# Reading a Binder Interface on Signal Peptidase I

The most distinctive residue of this site is a lysine: in signal peptidase I, which cuts signal peptides from exported proteins, a conserved lysine serves in catalysis. The target here is the enzyme from Enterococcus, and the binder is a 68-residue miniprotein.

Target sequence: MIPTFTEGDRILIDKGKTPKRYELVTLDPLKKPKESYIKRVIGIPNDTIKIDKNTLYLETEDNKIVTVTLDASVANELKGLEKIPKNNYFVMGDNRNHSNDSRSFGLVSIKQIEGVAFFRYYPLNRIGLIQ

Starting binder sequence: VTPRELLEAFASAIKKVGDVNPERREEVRRKAEIVRRMPKTEEEIVEAFEEIFKMLPGFKVIENVRDV

Here is the predicted structure of the unmutated complex.
């Protein structure tokens, strides 16, 4: 798969698309507006969730369960929530051990999502449609 | 990667852009055809398509993706 990204990749995003599960999105970091972080959508609005201590159990389609360990602050913030709210997403980097993502900062709103990544055009040896 | 492979990859992106934004489909195709007739260094091809992408409403070029 082409989806492994490295620092400095150049991509094209679709700003008008509603993100689907497992699509790659870019986030606008509040402190560094000319840098965009790529993350994969794992949880989408209306997904059923349960928090048990620091563990998120997220039900995806066909009753499959995604299990993720959250930072304690995020687990506390999300405690009691039964569904992902409208216009909110749970996102994770594909490099799971080296990603600052929803495990660390919680759900992201659609307003924080710049768009859905669909084409990488640099570096040339990894050019192509993203998916 | 050959210049033909680059042009094919960019053609795929251009088609998807036109599918998402039908009102600009002909403009995008016309601009892409001009690039297809240009000198064939890989750098020149990339720069020309990058210029096309930067002018498209509803799309955005991200020149330095972070994966942290």
């Amino acid at each position: 798969m082409i989806p492994t990204f490295t620092e400095g990749d150049r991509i094209l995003i679709d700003k008008g698309k509603t993100p689907k599960r497992y699509e790659l999105v870019t986030l606008d970091p509040l402190k560094k507006p000319k840098e965009s972080y790529i993350k994969r959508v794992i949880g989408i609005p209306n997904d059923t969730i349960k928090i048990d201590k620091n563990t998120l159990y997220l039900e995806t389609e066909d009753n499959k369960i995604v299990t993720v360990t959250l930072d304690a602050s995020v687990a506390n913030e999300l405690k009691g929530l039964e569904k992902i709210p409208k216009n909110n997403y749970f996102v994770m980097g594909d490099n799971r051990n080296h990603s600052n993502d929803s495990r660390s900062f919680g759900l992201v709103s659609i307003k924080q999502i710049e768009g859905v990544a669909f084409f990488r055009y640099y570096p040339l040896n990894r050019i192509g449609l993203i998916q | 990667v050959t210049p033909r492979e680059l042009l094919e990859a960019f053609a795929s992106a251009i088609k998807k852009v036109g599918d998402v934004n039908p009102e600009r489909r002909e403009e995008v195709r016309r601009k892409a055809e001009i690039v297809r007739r240009m000198p064939k260094t890989e750098e020149e091809i990339v720069e020309a398509f990058e210029e096309i992408f930067k002018m498209l409403p509803g799309f955005k070029v991200i020149e330095n993706v972070r994966d942290v």

The lysine is K39 of the target, at the end of an exposed strand. Nearby lie a second strand (target D9 to D14) and a greasy surface formed by target L12, F118, F119, Y121, L124 and I127. The binder covers that surface with its first and third helices and lays two short strands, residues 59 to 62 and 64 to 66, along the target's strands.

Structures and outcomes alike are computed, not measured: each effect comes from comparing the interface scores that a structure prediction model gives to two designs. Whether any of these designs really binds is unknown. The running best is at first the starting design, and a mutant takes its place only when it is predicted to bind better.

## 1. L6G/A9P/K60R/N64S

Predicted affinity after L6G/A9P/K60R/N64S stands far below that of the running best, which is kept. In helix 1, binder L6 packs against target L124 and I127, but G6 only grazes I127. Binder A9 touches target F119 and I127; P9 keeps only I127. In the strands, R60 preserves all that K60 does, including the salt bridge with target E114, while S64 loses the side-chain hydrogen bond from N64 to the backbone of target G8. Glycine has no side chain with which to cover a greasy surface, which probably contributes, though the four replacements cannot be separated.

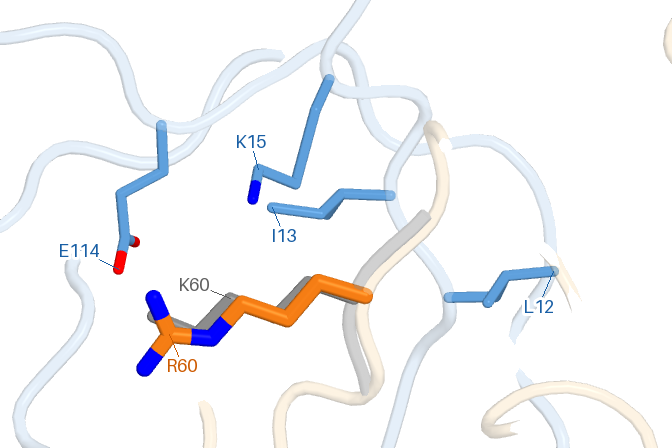
Close-up of K60R, with the old side chain in gray, the new one in orange and target residues L12, I13, K15 and E114 in blue. Dashes in these pictures mark polar contacts in a single prediction; only those that persist from model to model count as bonds in the text.

## 2. F53A

After F53A, the binder is predicted to show a large loss in affinity relative to the running best, which stays in place. Binder F53, in helix 3, packs against target L12 and F119. A53 makes only slight contact with L12. Nearby, binder F10 also loses its contacts with target Y121 and I127, while binder V46 gains some with Y122 and L124. The likely reason is size: alanine is too small to fill the space of a phenylalanine ring between nonpolar neighbors.

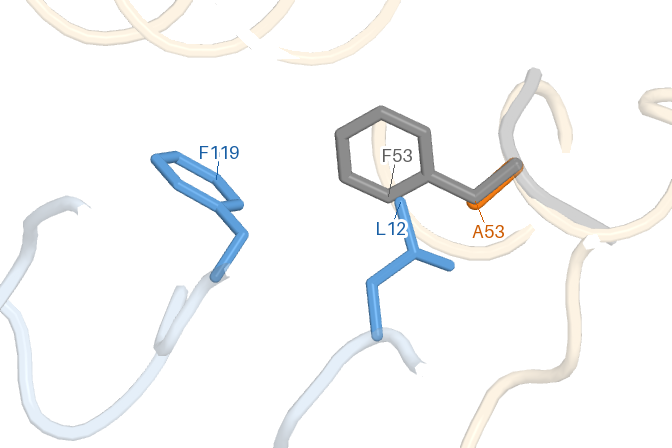
Close-up of F53A with target residues L12 and F119.

## 3. V68A

Computed for V68A against the running best, the outcome is flat for binding, and the replacement is not carried forward. Residue 68 lies in the binder's C-terminal loop, where its backbone hydrogen-bonds to target K39. A68 keeps that bond and adds backbone pairing with target N100, while neighboring D67 loses its packing on target I38. The main contact comes from the backbone, so shortening the side chain plausibly matters little.

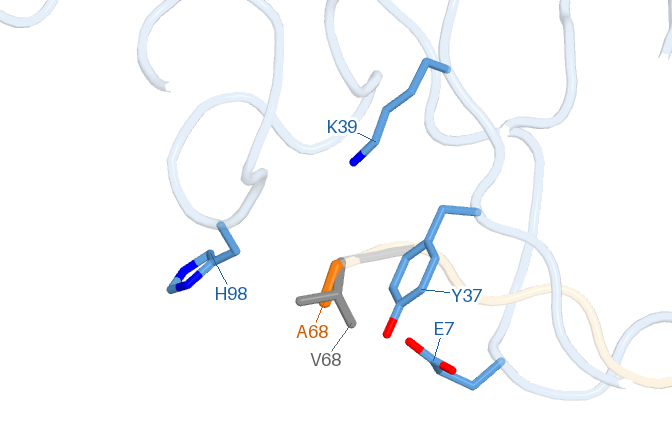
Close-up of V68A with target residues E7, Y37, K39 and H98.

## 4. A13S/F59Y/I62K/V68E

Following A13S/F59Y/I62K/V68E, the modelled binder–target complex shows severely impaired binding, and the running best stands. The local contacts look healthy. S13 still packs on target F119, Y59 adds target L12 to D14 and F118, and E68 reaches target Y37 while keeping the backbone bond to K39. K62 retains strand pairing with target I11 and gains a salt bridge with E114. Elsewhere, however, binder F10 loses target Y121 and I127, and S12 loses L129. One possible cost is placing a charged lysine beside target I11 and I13, where the original isoleucine is nonpolar.

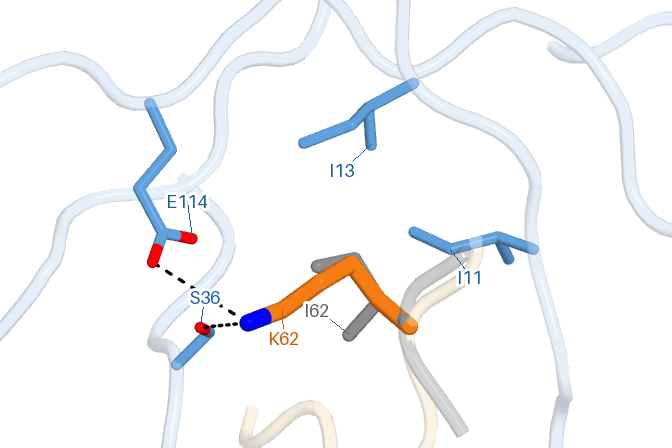
Close-up of I62K with target residues I11, I13, S36 and E114.

## 5. I14V

On the matter of I14V, predicted binding improves, and this mutant becomes the running best. Residue 14 sits in helix 1 but has no steady contact with the target, either as isoleucine or as valine. The replacement removes a little bulk and keeps the side chain nonpolar. The contacts do not explain the gain; an effect within the binder itself is possible, but not shown.

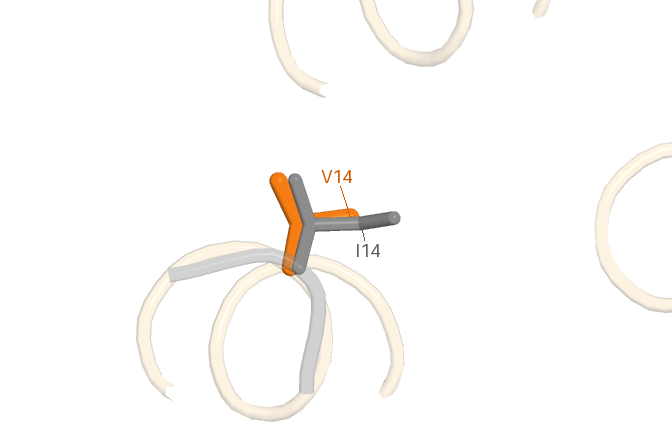
Close-up of I14V, with no target residue close enough to be drawn.

## 6. V20N/E50M/F53I/I62Q

Predicted affinity after V20N/E50M/F53I/I62Q stands far below that of the running best, so none of the four is kept. N20 gains a hydrogen bond to target D14. M50 loses E50's hydrogen bond to target Y121 but still packs there and reaches L12. I53 keeps its contact with L12. Q62 holds its strand pairing with target I11 and bonds to S36, yet no longer packs on I11. Further along, binder V65 loses its backbone pairing with target G8 and D9. Polar glutamine is probably a poorer partner than isoleucine for target I11, but the group hides its share.

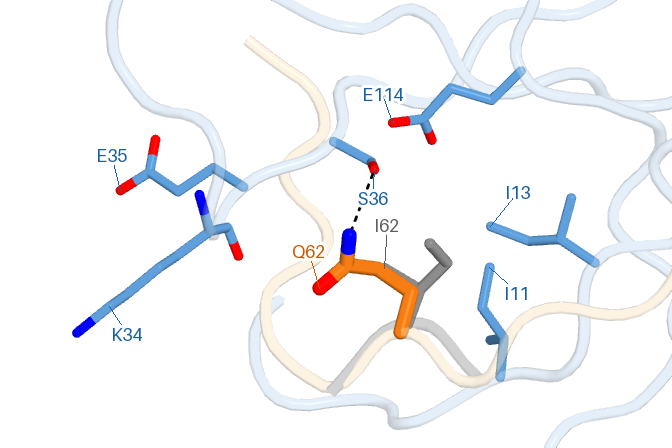
Close-up of I62Q with target residues I11, I13, K34, E35, S36 and E114.

## 7. A13G/E42P/F53L/F59Y

After A13G/E42P/F53L/F59Y, the binder is expected to show a large loss in affinity relative to the running best, which is retained. G13 drops the contact that A13 makes with target F119. P42, like E42, only brushes target L124. L53 keeps target L12 and adds Y121, and Y59 adds L12 to its contacts with D14 and F118. Helix 1 also suffers elsewhere: binder F10 loses target Y121 and I127, and S12 loses L129. Glycine's missing side chain may explain part of this, since it leaves target F119 less covered.

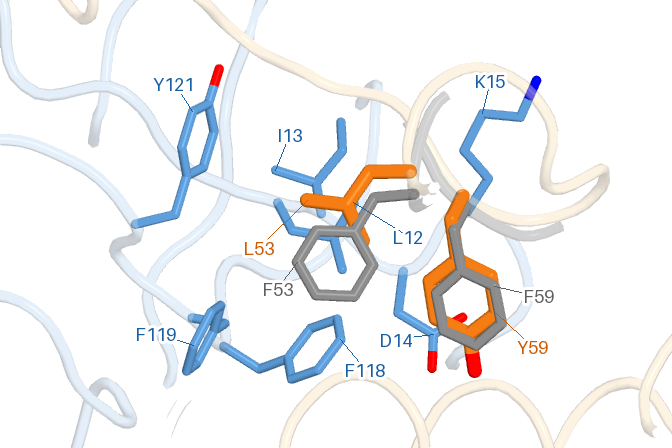
Close-up of F59Y and F53L with target residues L12, I13, D14, K15, F118, F119 and Y121.

## 8. V17F

Computed for V17F against the running best, the outcome is strongly negative for binding, and V17 stays. Binder V17, in helix 1, packs against target F118. F17 has no steady contact with the target at all, and at the far end of the helix binder L6 lets go of target L124 and I127. Phenylalanine is nonpolar too, so the likely problem is size: the larger ring does not seem to fit where valine does.

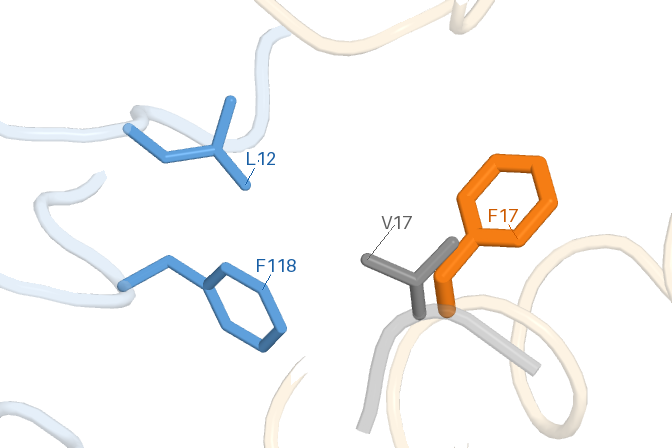
Close-up of V17F with target residues L12 and F118.

## 9. E50D

Following E50D, the modelled complex shows severely impaired binding, and the running best is unchanged. Binder E50, in helix 3, hydrogen-bonds to target Y121 and packs on it. D50 does both and adds a salt bridge with target R10, so its own contacts do not explain the loss. The damage appears elsewhere: binder V65 loses its strand pairing with target G8 and D9, and I62 loses its packing on S36. Aspartate has the same charge but a shorter side chain, and reaching the same partners may shift the binder.

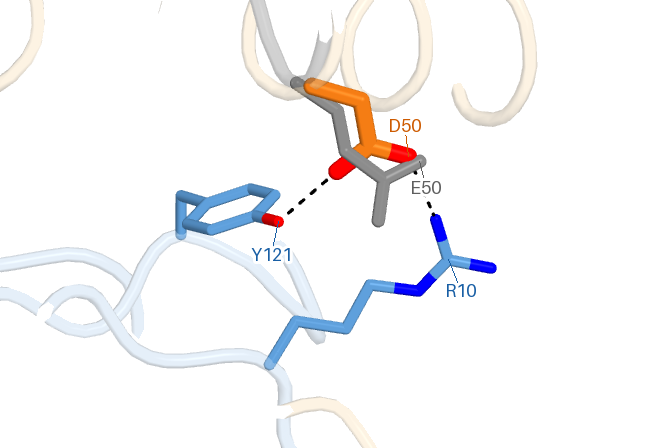
Close-up of E50D with target residues R10 and Y121.

## 10. F10H

On the matter of F10H, predicted binding suffers greatly, and F10 is kept. Binder F10 is a central contact of helix 1, packing on target F119, Y121 and I127. H10 holds none of them steadily. Other parts of the helix loosen as well, with L6 losing target L124, S12 losing L129 and V17 losing F118. Histidine is aromatic but more polar than phenylalanine, which probably suits this greasy surface poorly.

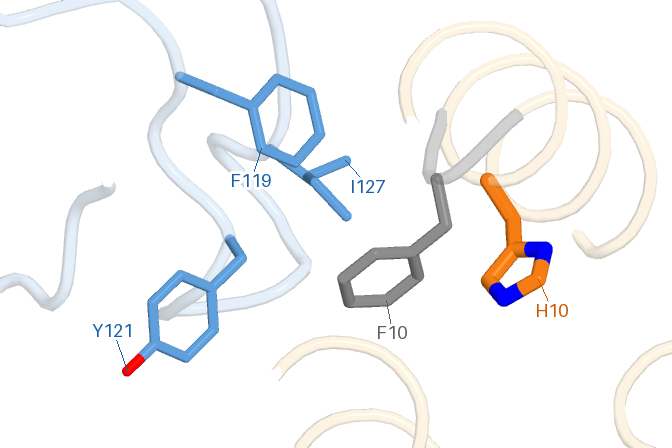
Close-up of F10H with target residues F119, Y121 and I127.

## 11. A13I/E63Q/V65R/R66M

Predicted affinity after A13I/E63Q/V65R/R66M stands far below that of the running best, and the group is set aside. I13 still packs on target F119, and Q63 settles against G8. The second binder strand fares differently. V65 pairs with target G8 and D9 and packs on I11 and I38; R65 has only slight contact with K34 and E35. R66 forms salt bridges with target E7 and E35 and pairs with S36 and I38; M66 merely grazes E7. Uncharged methionine cannot replace those salt bridges, a likely part of the loss alongside the missing strand pairing.

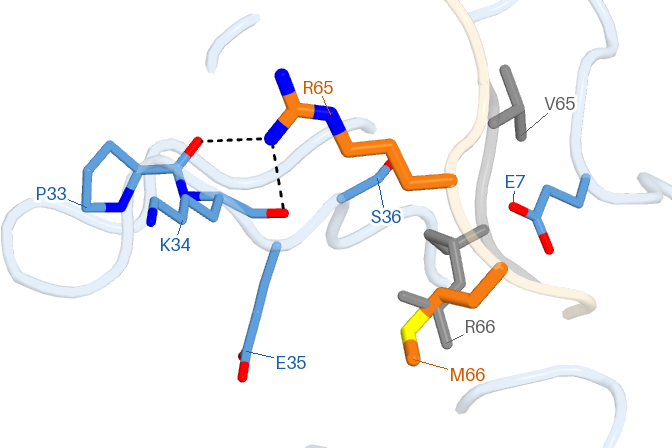
Close-up of V65R and R66M, the old binder laid onto the new pose, with target residues E7, P33, K34, E35 and S36.

## 12. E42R/F53Y/E63A/V65A

After E42R/F53Y/E63A/V65A, the binder is predicted to show a large loss in affinity relative to the running best, which remains. R42 packs on target L124, which E42 only brushes, and Y53 keeps target L12. A63, like E63, makes only light contacts. A65 loses the strand pairing with target G8 and D9, leaving faint touches. Binder D67 gains a salt bridge with target K39, but V1 loses L124 and V17 loses F118. Tyrosine's hydroxyl adds polarity near nonpolar L12, which may hurt, though no single replacement can be blamed.

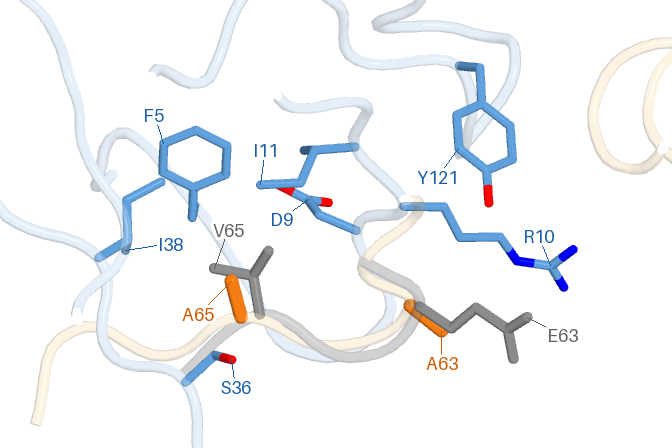
Close-up of V65A and E63A with target residues F5, D9, R10, I11, S36, I38 and Y121.

## 13. S12V/E42Q/F59V/V65A

Computed for S12V/E42Q/F59V/V65A against the running best, the outcome is positive for binding, and all four replacements are carried forward together. V12 keeps target L129 and adds F119. Q42 packs on target L124. V59 gives up D14, keeps F118 and gains L12. A65 keeps its strand pairing with target D9 and its contact with I11, but loses the pairing with G8. Binder D67 also gains a salt bridge with target K39, while F10 loses F119. Exchanging polar serine for nonpolar valine beside target F119 and L129 plausibly helps, but the group does not show which change matters most.

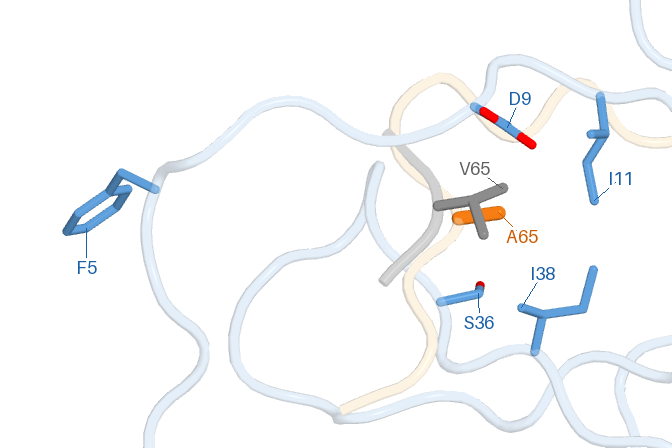
Close-up of V65A with target residues F5, D9, I11, S36 and I38.

## 14. F10V/Q42W/G58Y/A65Q

Following F10V/Q42W/G58Y/A65Q, the modelled complex shows severely impaired binding, and the running best holds. The model does not settle on a reliable placement for this mutant, so its new contacts cannot be read. What is at stake is clearer: F10 packs on target Y121 and I127, Q42 on L124, G58 pairs by its backbone with K15, and A65 pairs with D9. Tyrosine is far larger than glycine and may crowd the loop at position 58, but this remains a guess.

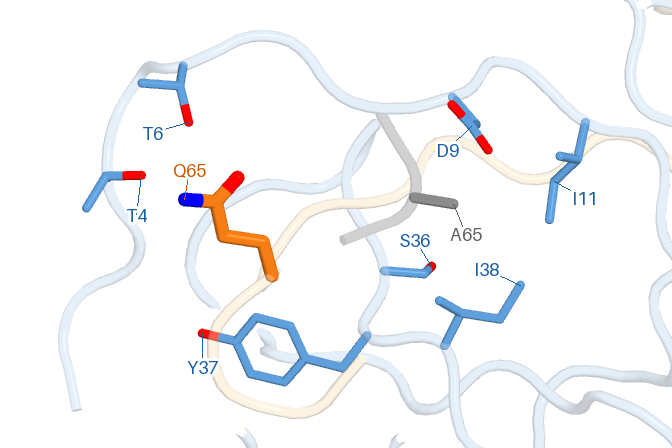
Close-up of A65Q, the mutant laid onto the earlier design's pose, with target residues T4, T6, D9, I11, S36, Y37 and I38.

## 15. A65L

On the matter of A65L, predicted binding is essentially unaffected, and A65 stays. L65 packs on target F5, D9, I11 and I38 and pairs with both G8 and D9, a fuller set of contacts than alanine makes. Next door, however, binder N64 loses its side-chain bond to the backbone of target G8 and its strand pairing with S36. The larger nonpolar side chain is tolerated, and its gains may simply be offset by those losses.

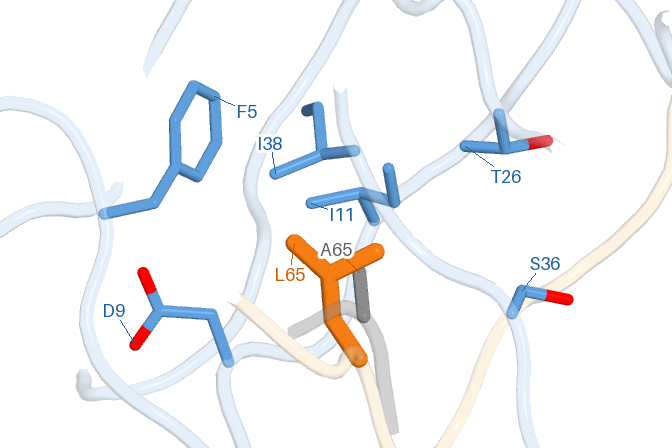
Close-up of A65L with target residues F5, D9, I11, T26, S36 and I38.

## 16. V12Y/E63D/R66A/V68A

Predicted affinity after V12Y/E63D/R66A/V68A stands far below that of the running best, and none of the four is adopted. Y12 keeps target L129 but loses F119. D63 trades target K34 for R10. A66 preserves the strand pairing with target S36 and I38, and A68 keeps all of V68's contacts. Meanwhile binder A65 loses its pairing with D9, and N64 its bond to G8. Tyrosine is bulkier and more polar than valine, which may explain its poorer fit beside target F119.

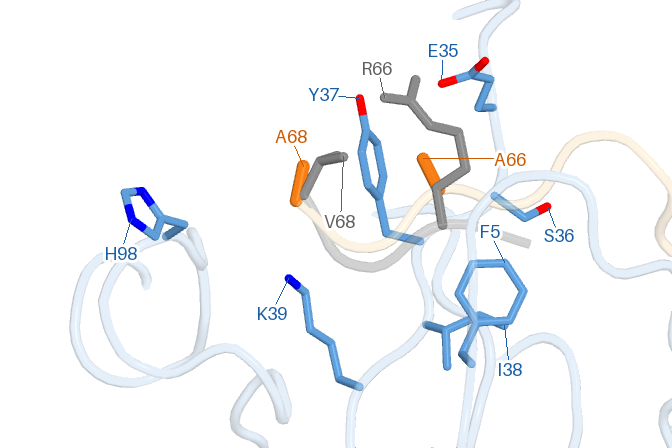
Close-up of R66A and V68A with target residues F5, E35, S36, Y37, I38, K39 and H98.

## The best design

The best design overall is the mutant from the thirteenth trial, which combines I14V with S12V/E42Q/F59V/V65A. It is predicted to bind far better than the starting design.

Final binder sequence: VTPRELLEAFAVAVKKVGDVNPERREEVRRKAEIVRRMPKTQEEIVEAFEEIFKMLPGVKVIENARDV

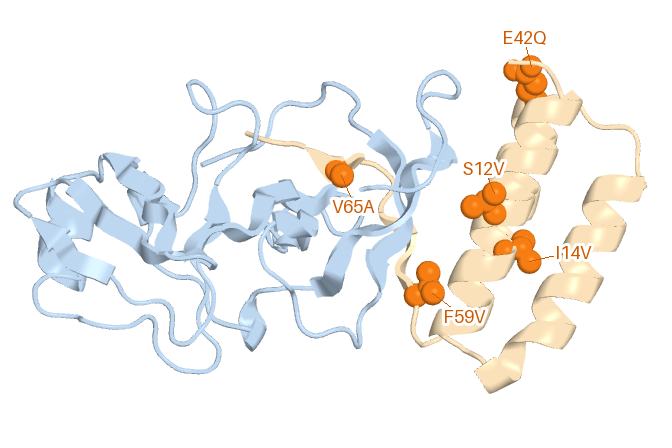
The whole final complex, with the target in pale blue, the binder in pale orange and the side chains that differ from the start as orange spheres.

## What this target wants from a binder

The predictions favor a nonpolar helical face against target L12, F118, F119, Y121, L124 and I127. The firmest evidence comes from single replacements: phenylalanine is favored over alanine at position 53 and over histidine at 10, and valine over phenylalanine at 17. The surface wants greasy side chains, but of the right size. Glutamate is favored over aspartate at 50, where it meets target Y121.

Valine at 12 and 59 belongs to a group that improves predicted binding, whereas tyrosine at either position appears only in groups that lose; this is suggestive, not proof. The same caution applies to keeping isoleucine at 62, where lysine and glutamine are tried only in losing groups.

Along the strands, backbone pairing seems to matter more than side-chain bulk. At position 65, alanine and leucine are predicted to be equivalent in the final design, and both pair with target D9; several mutants that lose this pairing fare far worse. At 68, the backbone meets target K39, and alanine serves as well as valine when tested alone. The predictions therefore advise against polar or ill-sized side chains on the greasy face, and against changes that disturb the strand pairing, even when they offer a new salt bridge in return.